# Editing a minibinder against a DUF503 domain-containing protein

The starting design is an 82-residue helical minibinder that meets its target, a DUF503 domain-containing protein from a Gammaproteobacteria bacterium, through helices 1 and 3. Nothing here has been made or tested: structures and binding effects alike are computed.

Target: MNTEELDQRREGARLIMDRCRRLARKFDVALKSVEWKENLEDEHSVFTLVVNIESDSAEIQLAESELRAYCAGKTTQGTDAKLESALNKRY

Starting design: SNLEKKLLLISQMSEEELLKEIKKEIEKLKEYQRSGKASKQQLRNMFFIVIKIEDRIETNKFDDPEILKKRDEMKRLFKELQ

Co-folded model of the target and the binder:
């Protein structure tokens, strides 16, 4: 994995976390925290975003390529739908 | 999840497709009112759908009077269930 791809992964990961926080506000979700389960520098084909809400937690699996695409502003609708679904907690 | 698929579809709908979708959600809301049996999860799911529809209309500047009328009807019906 080259440095440019790793930088795109890190930036995509950061953008996804920021988007999750903004979506939580939009949907009136009491978000405690959002964090990556894996070290973003490690060799994984899939990364897990852990979304902690006051009443529960959810995990979202995102392909490494999905993180890099998010950085480029591509296919963001699919990732956003995953984030929105995770913020919809079960009662 | 079913909600995830629904929200993705809404994010991609044309103005015409979204109008049809809003009409479907209105009928579902009327059914919830009639039955009085919507679960907390069903109401939570509907909240997400309503917000997503509003967001789609606003960000894409859909301005067909019929879609705006149906959006307002949908919002009113949902508010009455809360």
């Amino acid at each position: 994995m080259n440095t440019e791809e790793l930088d795109q992964r890190r930036e995509g990961a950061r953008l996804i976390m920021d988007r999750c926080r903004r979506l939580a506000r939009k949907f009136d979700v009491a978000l405690k925290s959002v964090e990556w389960k894996e070290n973003l520098e490690d060799e994984h084909s899939v990364f897990t975003l852990v979304v902690n809400i006051e009443s529960d937690s959810a995990e979202i699996q995102l392909a490494e390529s999905e993180l890099r695409a998010y950085c480029a502003g591509k296919t963001t609708q699919g990732t956003d739908a995953k984030l929105e679904s995770a913020l919809n907690k079960r009662y | 999840s079913n909600l995830e698929k629904k929200l993705l579809l809404i994010s991609q709908m044309s103005e015409e497709e979204l109008l049809k979708e809003i009409k479907k959600e209105i009928e579902k809301l009327k059914e919830y009112q009639r039955s009085g049996k919507a679960s907390k999860q069903q109401l939570r799911n509907m909240f997400f759908i309503v917000i997503k529809i509003e967001d789609r209309i606003e960000t894409n500047k859909f301005d067909d009077p019929e879609i705006l009328k149906k959006r307002d009807e949908m919002k009113r019906l949902f508010k009455e269930l809360q």

Binder helix 1 runs along the target helix spanning Gln77 to Asn88. From binder helix 3, Phe48 nestles against target Phe27, Glu84, Leu87 and Asn88, while Lys52 and Asp55 form salt bridges to target Glu84 and Lys26. Each trial edits the best design so far, called the parent sequence.

## Trial 1: E4K, F48Y, R56Y

Introduced together, E4K, F48Y and R56Y give a predicted affinity that is badly compromised. No reliable pose emerges, so explanations rest on the old contacts. Binder Glu4 lies against target Lys82, which could repel a lysine, and Tyr48 brings a hydroxyl to a largely hydrophobic patch. Binder Arg56 only grazes target Gln77.

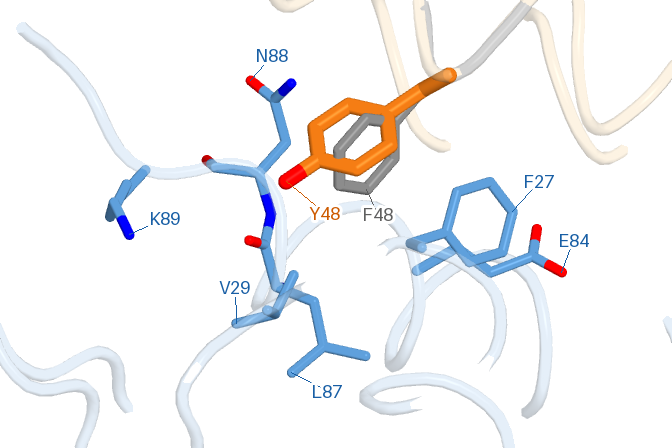
F48Y laid onto the parent's pose near target Phe27, Leu87 and Asn88, with the old side chain gray, the new one orange and target residues blue. Each close-up shows one of several predicted models, with close polar atoms joined by dashes; the discussion ignores those that don't recur across predictions.

## Trial 2: L8R, K52A

Introducing L8R and K52A is predicted to lower binding sharply. The variant's placement is uncertain. Alanine cannot keep binder Lys52's salt bridge to target Glu84, and arginine puts a charge where Leu8 leans on target Gln77. Either could be responsible.

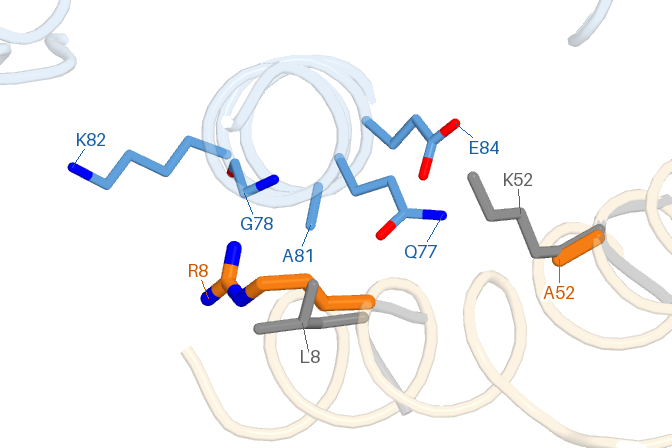
L8R and K52A laid onto the parent's pose near target Gln77 and Glu84.

## Trial 3: L7F, K23E

So, the L7F, K23E variant versus the parent sequence: the variant is expected to bind far more weakly. It finds no dependable pose. Binder Leu7 rests on target Glu84, while Lys23, in helix 2, has no lasting target contact. These contacts do not explain the loss.

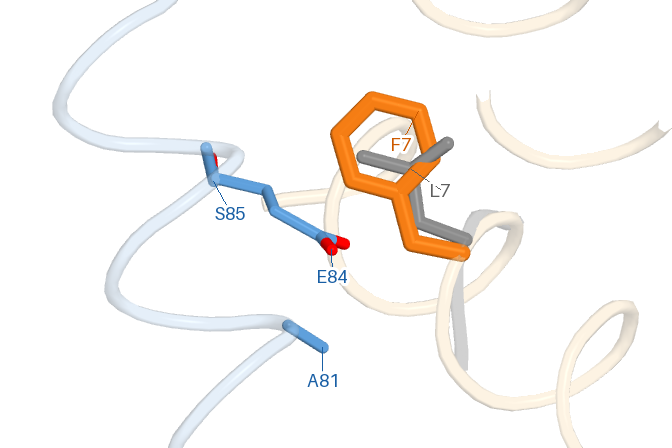
L7F laid onto the parent's pose near target Ala81, Glu84 and Ser85.

## Trial 4: Q41Y, I51V

The Q41Y, I51V variant, modelled with the target, is seemingly a weaker binder. Its pose is unresolved. Tyrosine may not reproduce binder Gln41's hydrogen bond to target Asn88, and valine offers less surface than Ile51 to target Lys26 and Phe27.

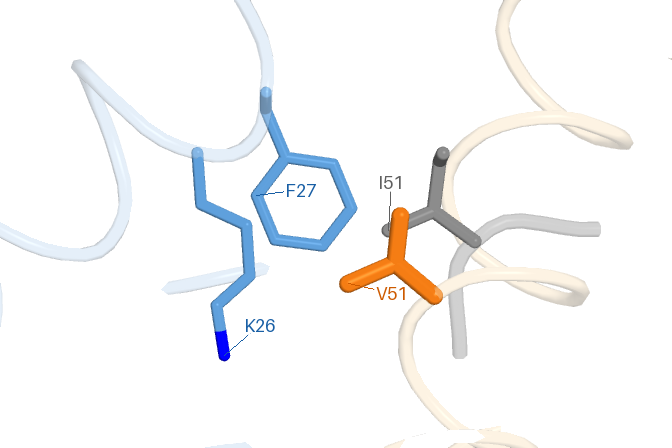
I51V beside target Lys26 and Phe27.

## Trial 5: R44P, F48M, I51M

Placed in the binder, R44P, F48M and I51M give a much poorer predicted affinity. Docking is unconvincing. Proline could distort helix 3 where Arg44 meets target Tyr91, and flexible methionines replace the more rigid side chains on target Phe27.

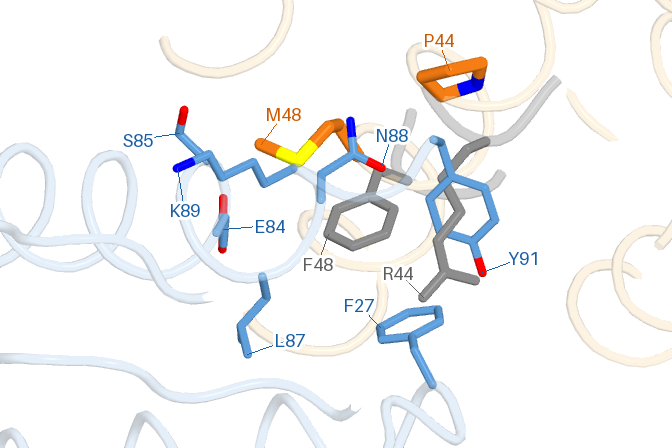
F48M and R44P near target Phe27, Leu87, Asn88 and Tyr91.

## Trial 6: R44K, I51L

Introducing R44K and I51L is expected to cut binding severely. Conservative as they look, they leave no trustworthy pose. Shape may matter: lysine lacks arginine's flat guanidinium for lying against target Tyr91, and leucine branches differently from isoleucine beside target Phe27.

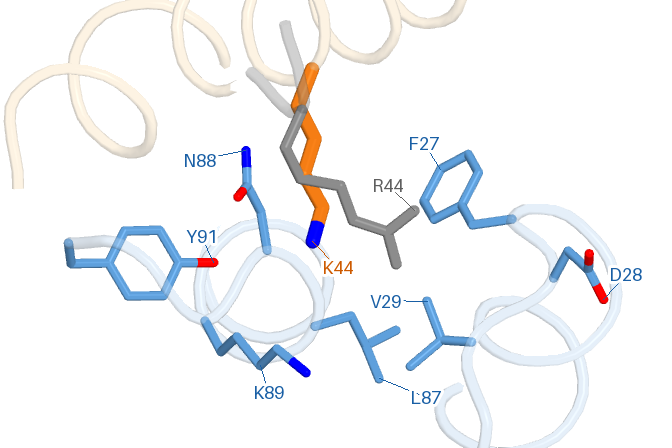
R44K near target Leu87, Asn88 and Tyr91.

## Trial 7: L7F, L8W, F47K

Set L7F, L8W and F47K against the parent sequence, and the variant is predicted to bind far tighter. Where binder Leu7 reaches only target Glu84, Phe7 covers Ala81, Glu84 and Ser85. Alanine and serine are small, plausibly leaving room for a ring.

Binder Trp8 only brushes target Gln77, Gly78 and Ala81, and Lys47 trades phenylalanine's packing on target Phe27 for light contact with Phe27 and Asp28, whose charge may suit it. Elsewhere, binder Asp55 settles against target Lys26, and Phe48 leaves target Glu84.

L7F also appears in trial 3's loss, so its accompanying edits evidently matter. All three edits are carried forward.

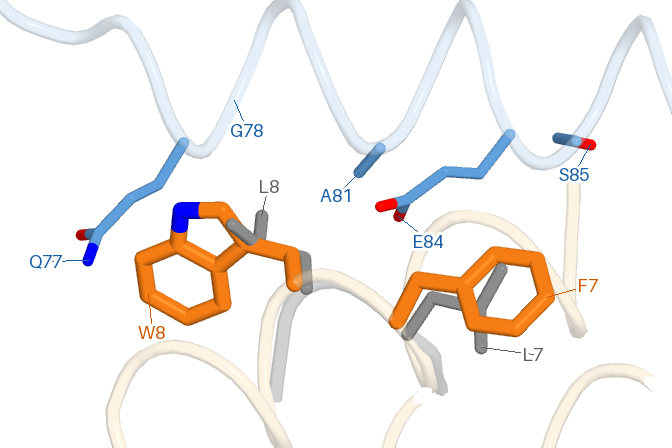
L7F and L8W along target Gln77, Gly78, Ala81, Glu84 and Ser85.

## Trial 8: K47Y, F48Y

The K47Y, F48Y variant looks like a much weaker binder in the model. It has no settled position. The binder loses a positive charge near target Asp28 and, as in trial 1, presents a possibly unwelcome hydroxyl toward target Phe27 and Leu87.

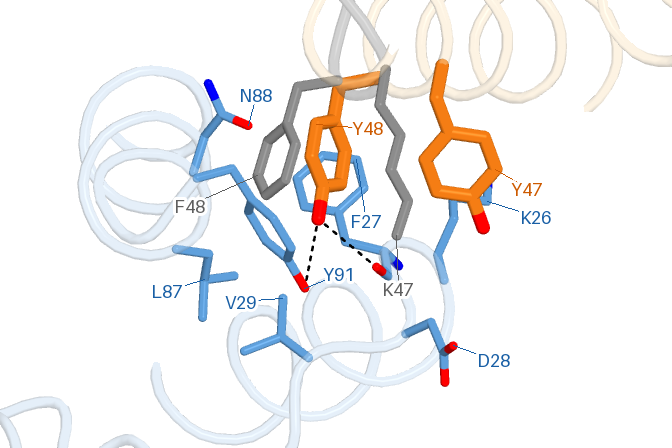
F48Y and K47Y near target Phe27, Asp28 and Leu87.

## Trial 9: R44L, K47L, F48W

With R44L, K47L and F48W in the binder, computed affinity is heavily compromised. No clear pose remains. In the parent sequence, Arg44 now hydrogen-bonds to the backbone of target Leu87 and Asn88, which leucine's side chain cannot do. Trp48 may also be too bulky, and Leu47 removes the charge near target Asp28.

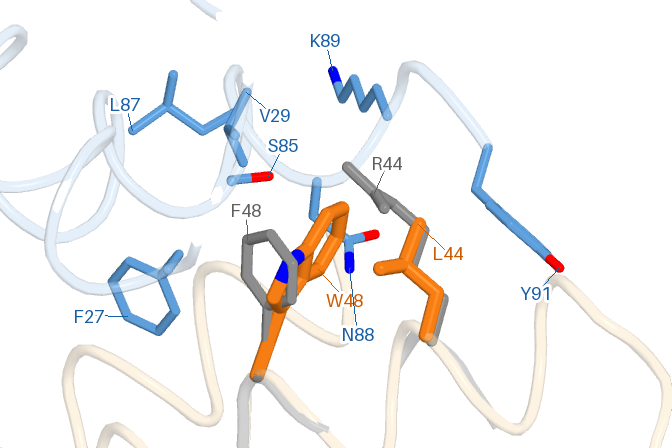
F48W and R44L laid onto the parent's pose near target Phe27, Leu87, Asn88 and Tyr91.

## Trial 10: S11K, K40H, D55G

Introducing S11K, K40H and D55G is predicted to weaken binding greatly. The complex is poorly defined. Glycine removes binder Asp55's salt bridge to target Lys26 and may loosen helix 3. Lysine could crowd target Gln77, which Ser11 meets through a backbone hydrogen bond. Binder Lys40 has no persistent contact to lose.

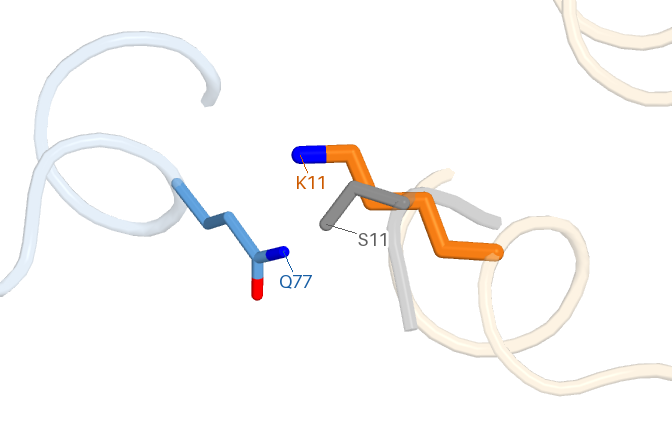
S11K beside target Gln77.

## Trial 11: R44Y, F48V

So, R44Y with F48V versus the parent sequence: the variant is modelled to bind much more weakly. Its docking is unreliable. Tyrosine probably cannot copy binder Arg44's backbone hydrogen bonds, and valine would cover less of target Phe27 and Leu87 than Phe48 does.

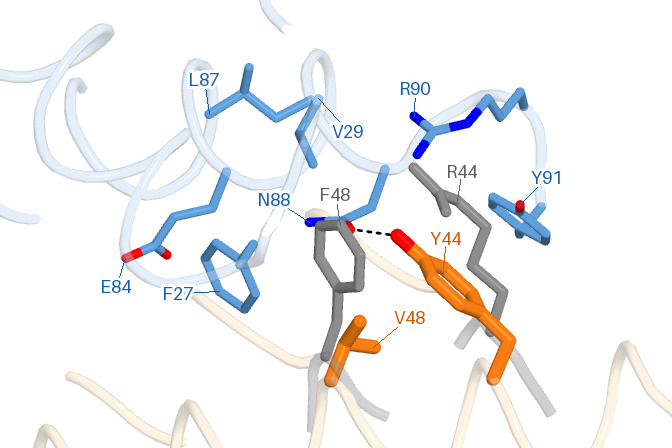
R44Y and F48V near target Phe27, Leu87, Asn88 and Tyr91.

## Trial 12: E4A, N45F, K47L

Modelled in complex, the E4A, N45F, K47L variant is seemingly a far poorer binder. Its orientation stays uncertain. Alanine shortens binder Glu4's reach over target Ala81, Lys82 and Ser85, phenylalanine forfeits Asn45's hydrogen bond to target Asn88, and Leu47 again removes a charge.

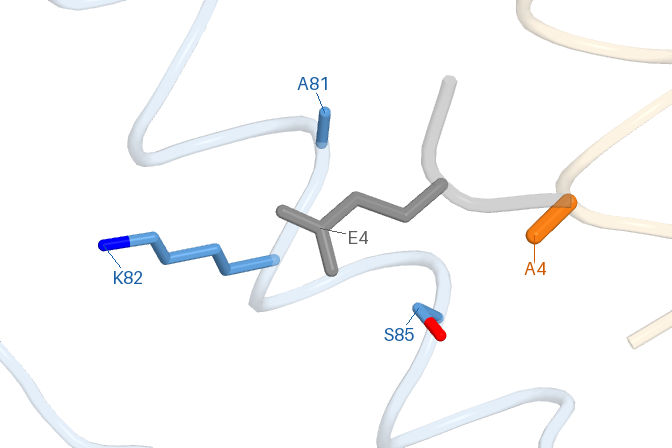
E4A beside target Ala81, Lys82 and Ser85.

## Trial 13: F7Y, K52Q

Introduced into the binder, F7Y and K52Q give a steeply reduced predicted affinity. No credible pose appears. Tyrosine adds a hydroxyl to the binder's ring over target Ala81, and neutral glutamine gives up the salt bridge to target Glu84, as alanine does in trial 2.

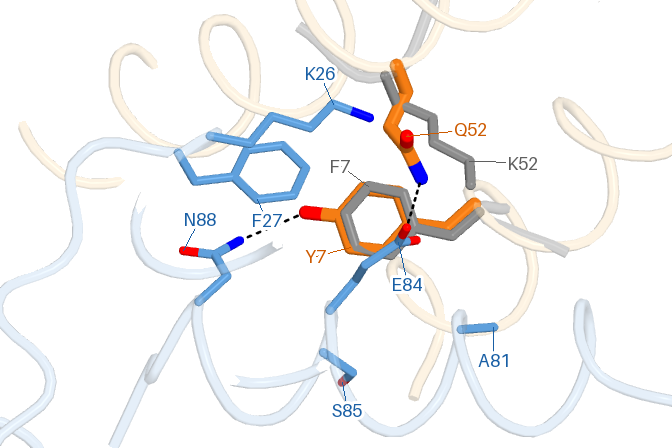
F7Y and K52Q near target Ala81, Glu84 and Ser85.

## Trial 14: F7L, S14N, N45D

Introducing F7L, S14N and N45D is expected to lower binding. Binder Leu7 keeps target Glu84 but loses Ala81 and Ser85, while Phe48 regains Glu84. Binder Asp45 only skims target Asn88, where Asn45 makes a hydrogen bond, and loop position 14 stays off the target. Lost packing, the lost bond or both could explain the drop.

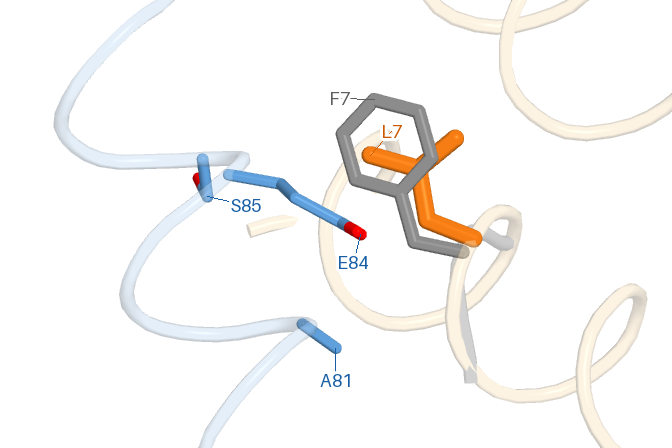
F7L beside target Ala81, Glu84 and Ser85.

## Trial 15: F7Y, F48M, R56K

Compare F7Y, F48M and R56K with the parent sequence, and the variant's predicted binding is far weaker. Its placement is doubtful. Binder Arg56 is marginal at target Gln77, so suspicion falls on altering the phenylalanines over target Ala81 and Phe27.

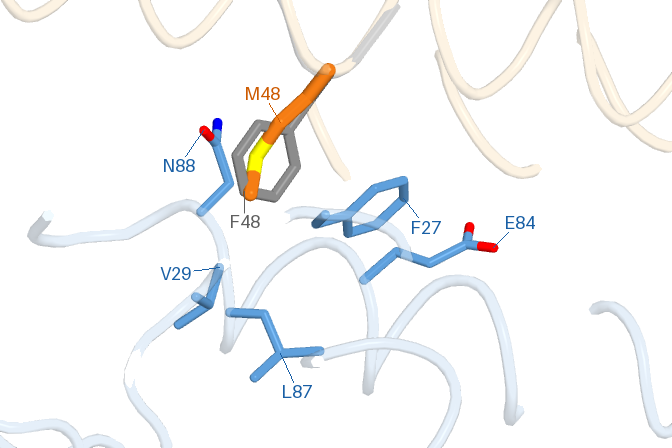
F48M near target Phe27, Val29, Leu87 and Asn88.

## Trial 16: F7N, K47N

The F7N, K47N variant comes out of modelling as a much weaker binder. It adopts no definite pose. Small, polar asparagine is unlikely to match binder Phe7's coverage of target Ala81, Glu84 and Ser85, and Asn47 offers target Asp28 no charge.

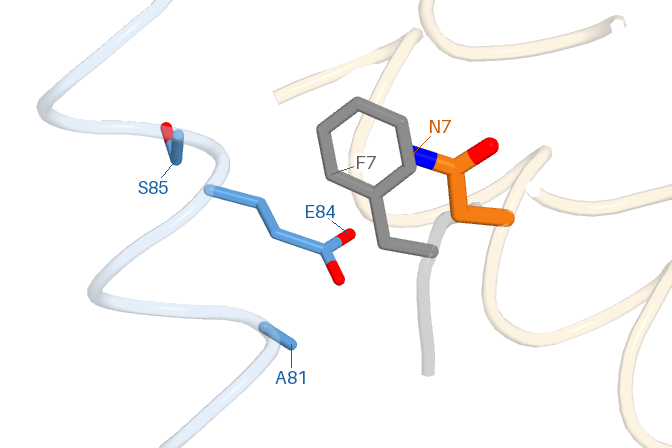
F7N beside target Ala81, Glu84 and Ser85.

## Trial 17: S1D, N45D

Added to the binder, S1D and N45D give a predicted affinity that is improved. Binder Asp1 keeps serine's hydrogen bond to target Ser85 and adds a salt bridge to target Lys89, the likeliest source of the gain, though the edits are not separated. Binder Asp45 retains the hydrogen bond to target Asn88 here, so N45D need not be harmful. Both edits are carried forward.

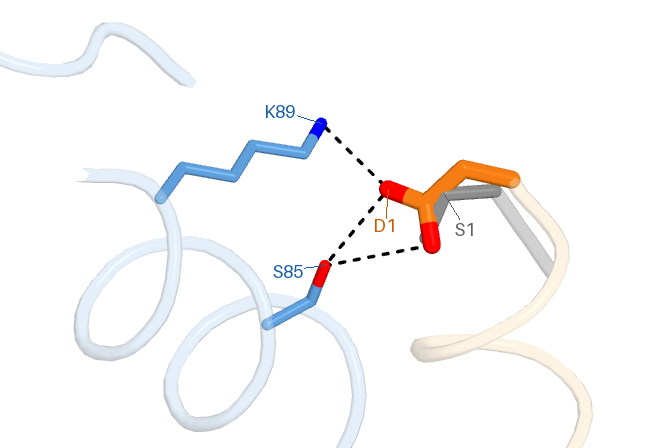
S1D beside target Ser85 and Lys89.

## Trial 18: S14N, K28I

Introducing S14N and K28I is predicted to leave binding about the same. Neither binder position, in a loop and helix 2 respectively, holds a target contact before or after, and the edits are not kept. With S14N and N45D each tolerated elsewhere, F7L becomes the main suspect in trial 14.

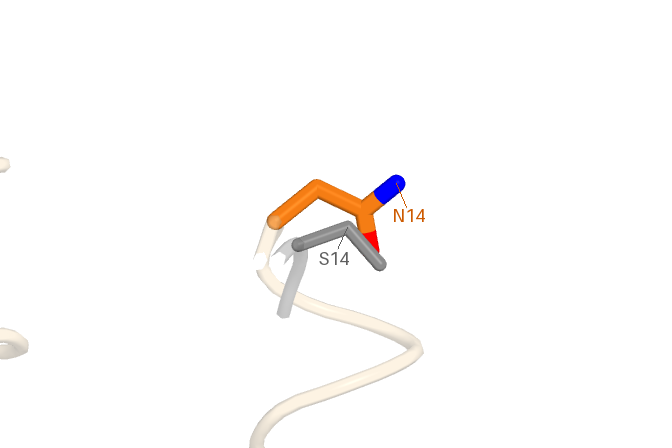
S14N, with no target residue close enough to be drawn.

## The final design

The best design is trial 17's, carrying S1D, L7F, L8W, N45D and F47K. It has a confidently modelled interface and is predicted to bind far better than the start.

Final design: DNLEKKFWLISQMSEEELLKEIKKEIEKLKEYQRSGKASKQQLRDMKFIVIKIEDRIETNKFDDPEILKKRDEMKRLFKELQ

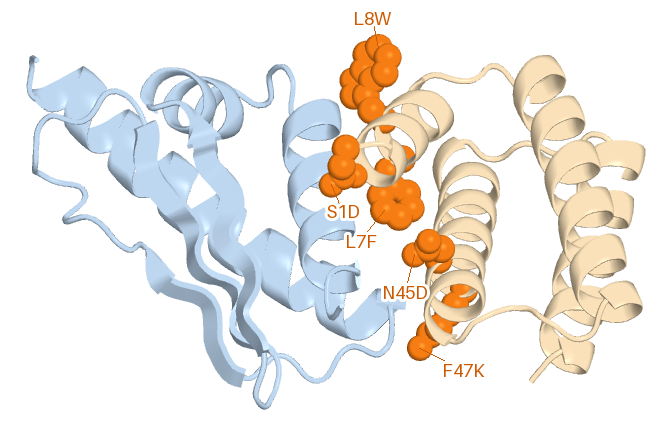
The whole final complex, with the target pale blue, the binder pale orange and side chains that differ from the start as orange spheres.

## What this target wants

The predictions favor phenylalanine at binder position 7, over target Ala81, Glu84 and Ser85, in the company of Trp8 and Lys47. Trp8 has no firm contact in the final model, whereas Lys47 hydrogen-bonds to the backbone of target Phe27. They also favor keeping binder Phe48 against target Phe27, Val29, Leu87 and Asn88, with Ile51 alongside on target Lys26 and Phe27.

Around that packing, the favored charges are complementary: binder Asp1, Lys52 and Asp55 pair with target Lys89, Glu84 and Lys26. Binder Gln41 and Asp45 hydrogen-bond to target Asn88, and Arg44 to the backbone of target Leu87 and Asn88, despite the like charge of target Arg90 nearby. On helix 1, Glu4 lies against target Ala81 and Lys82, while Ser11 and Gln12 engage target Gln77.

The predictions argue against removing the salt bridges, exchanging Phe7 for leucine or a polar residue, or replacing Arg44, Phe48 or Ile51, even conservatively. Every trial combines edits, so these are patterns across variants, and no single residue's contribution is established.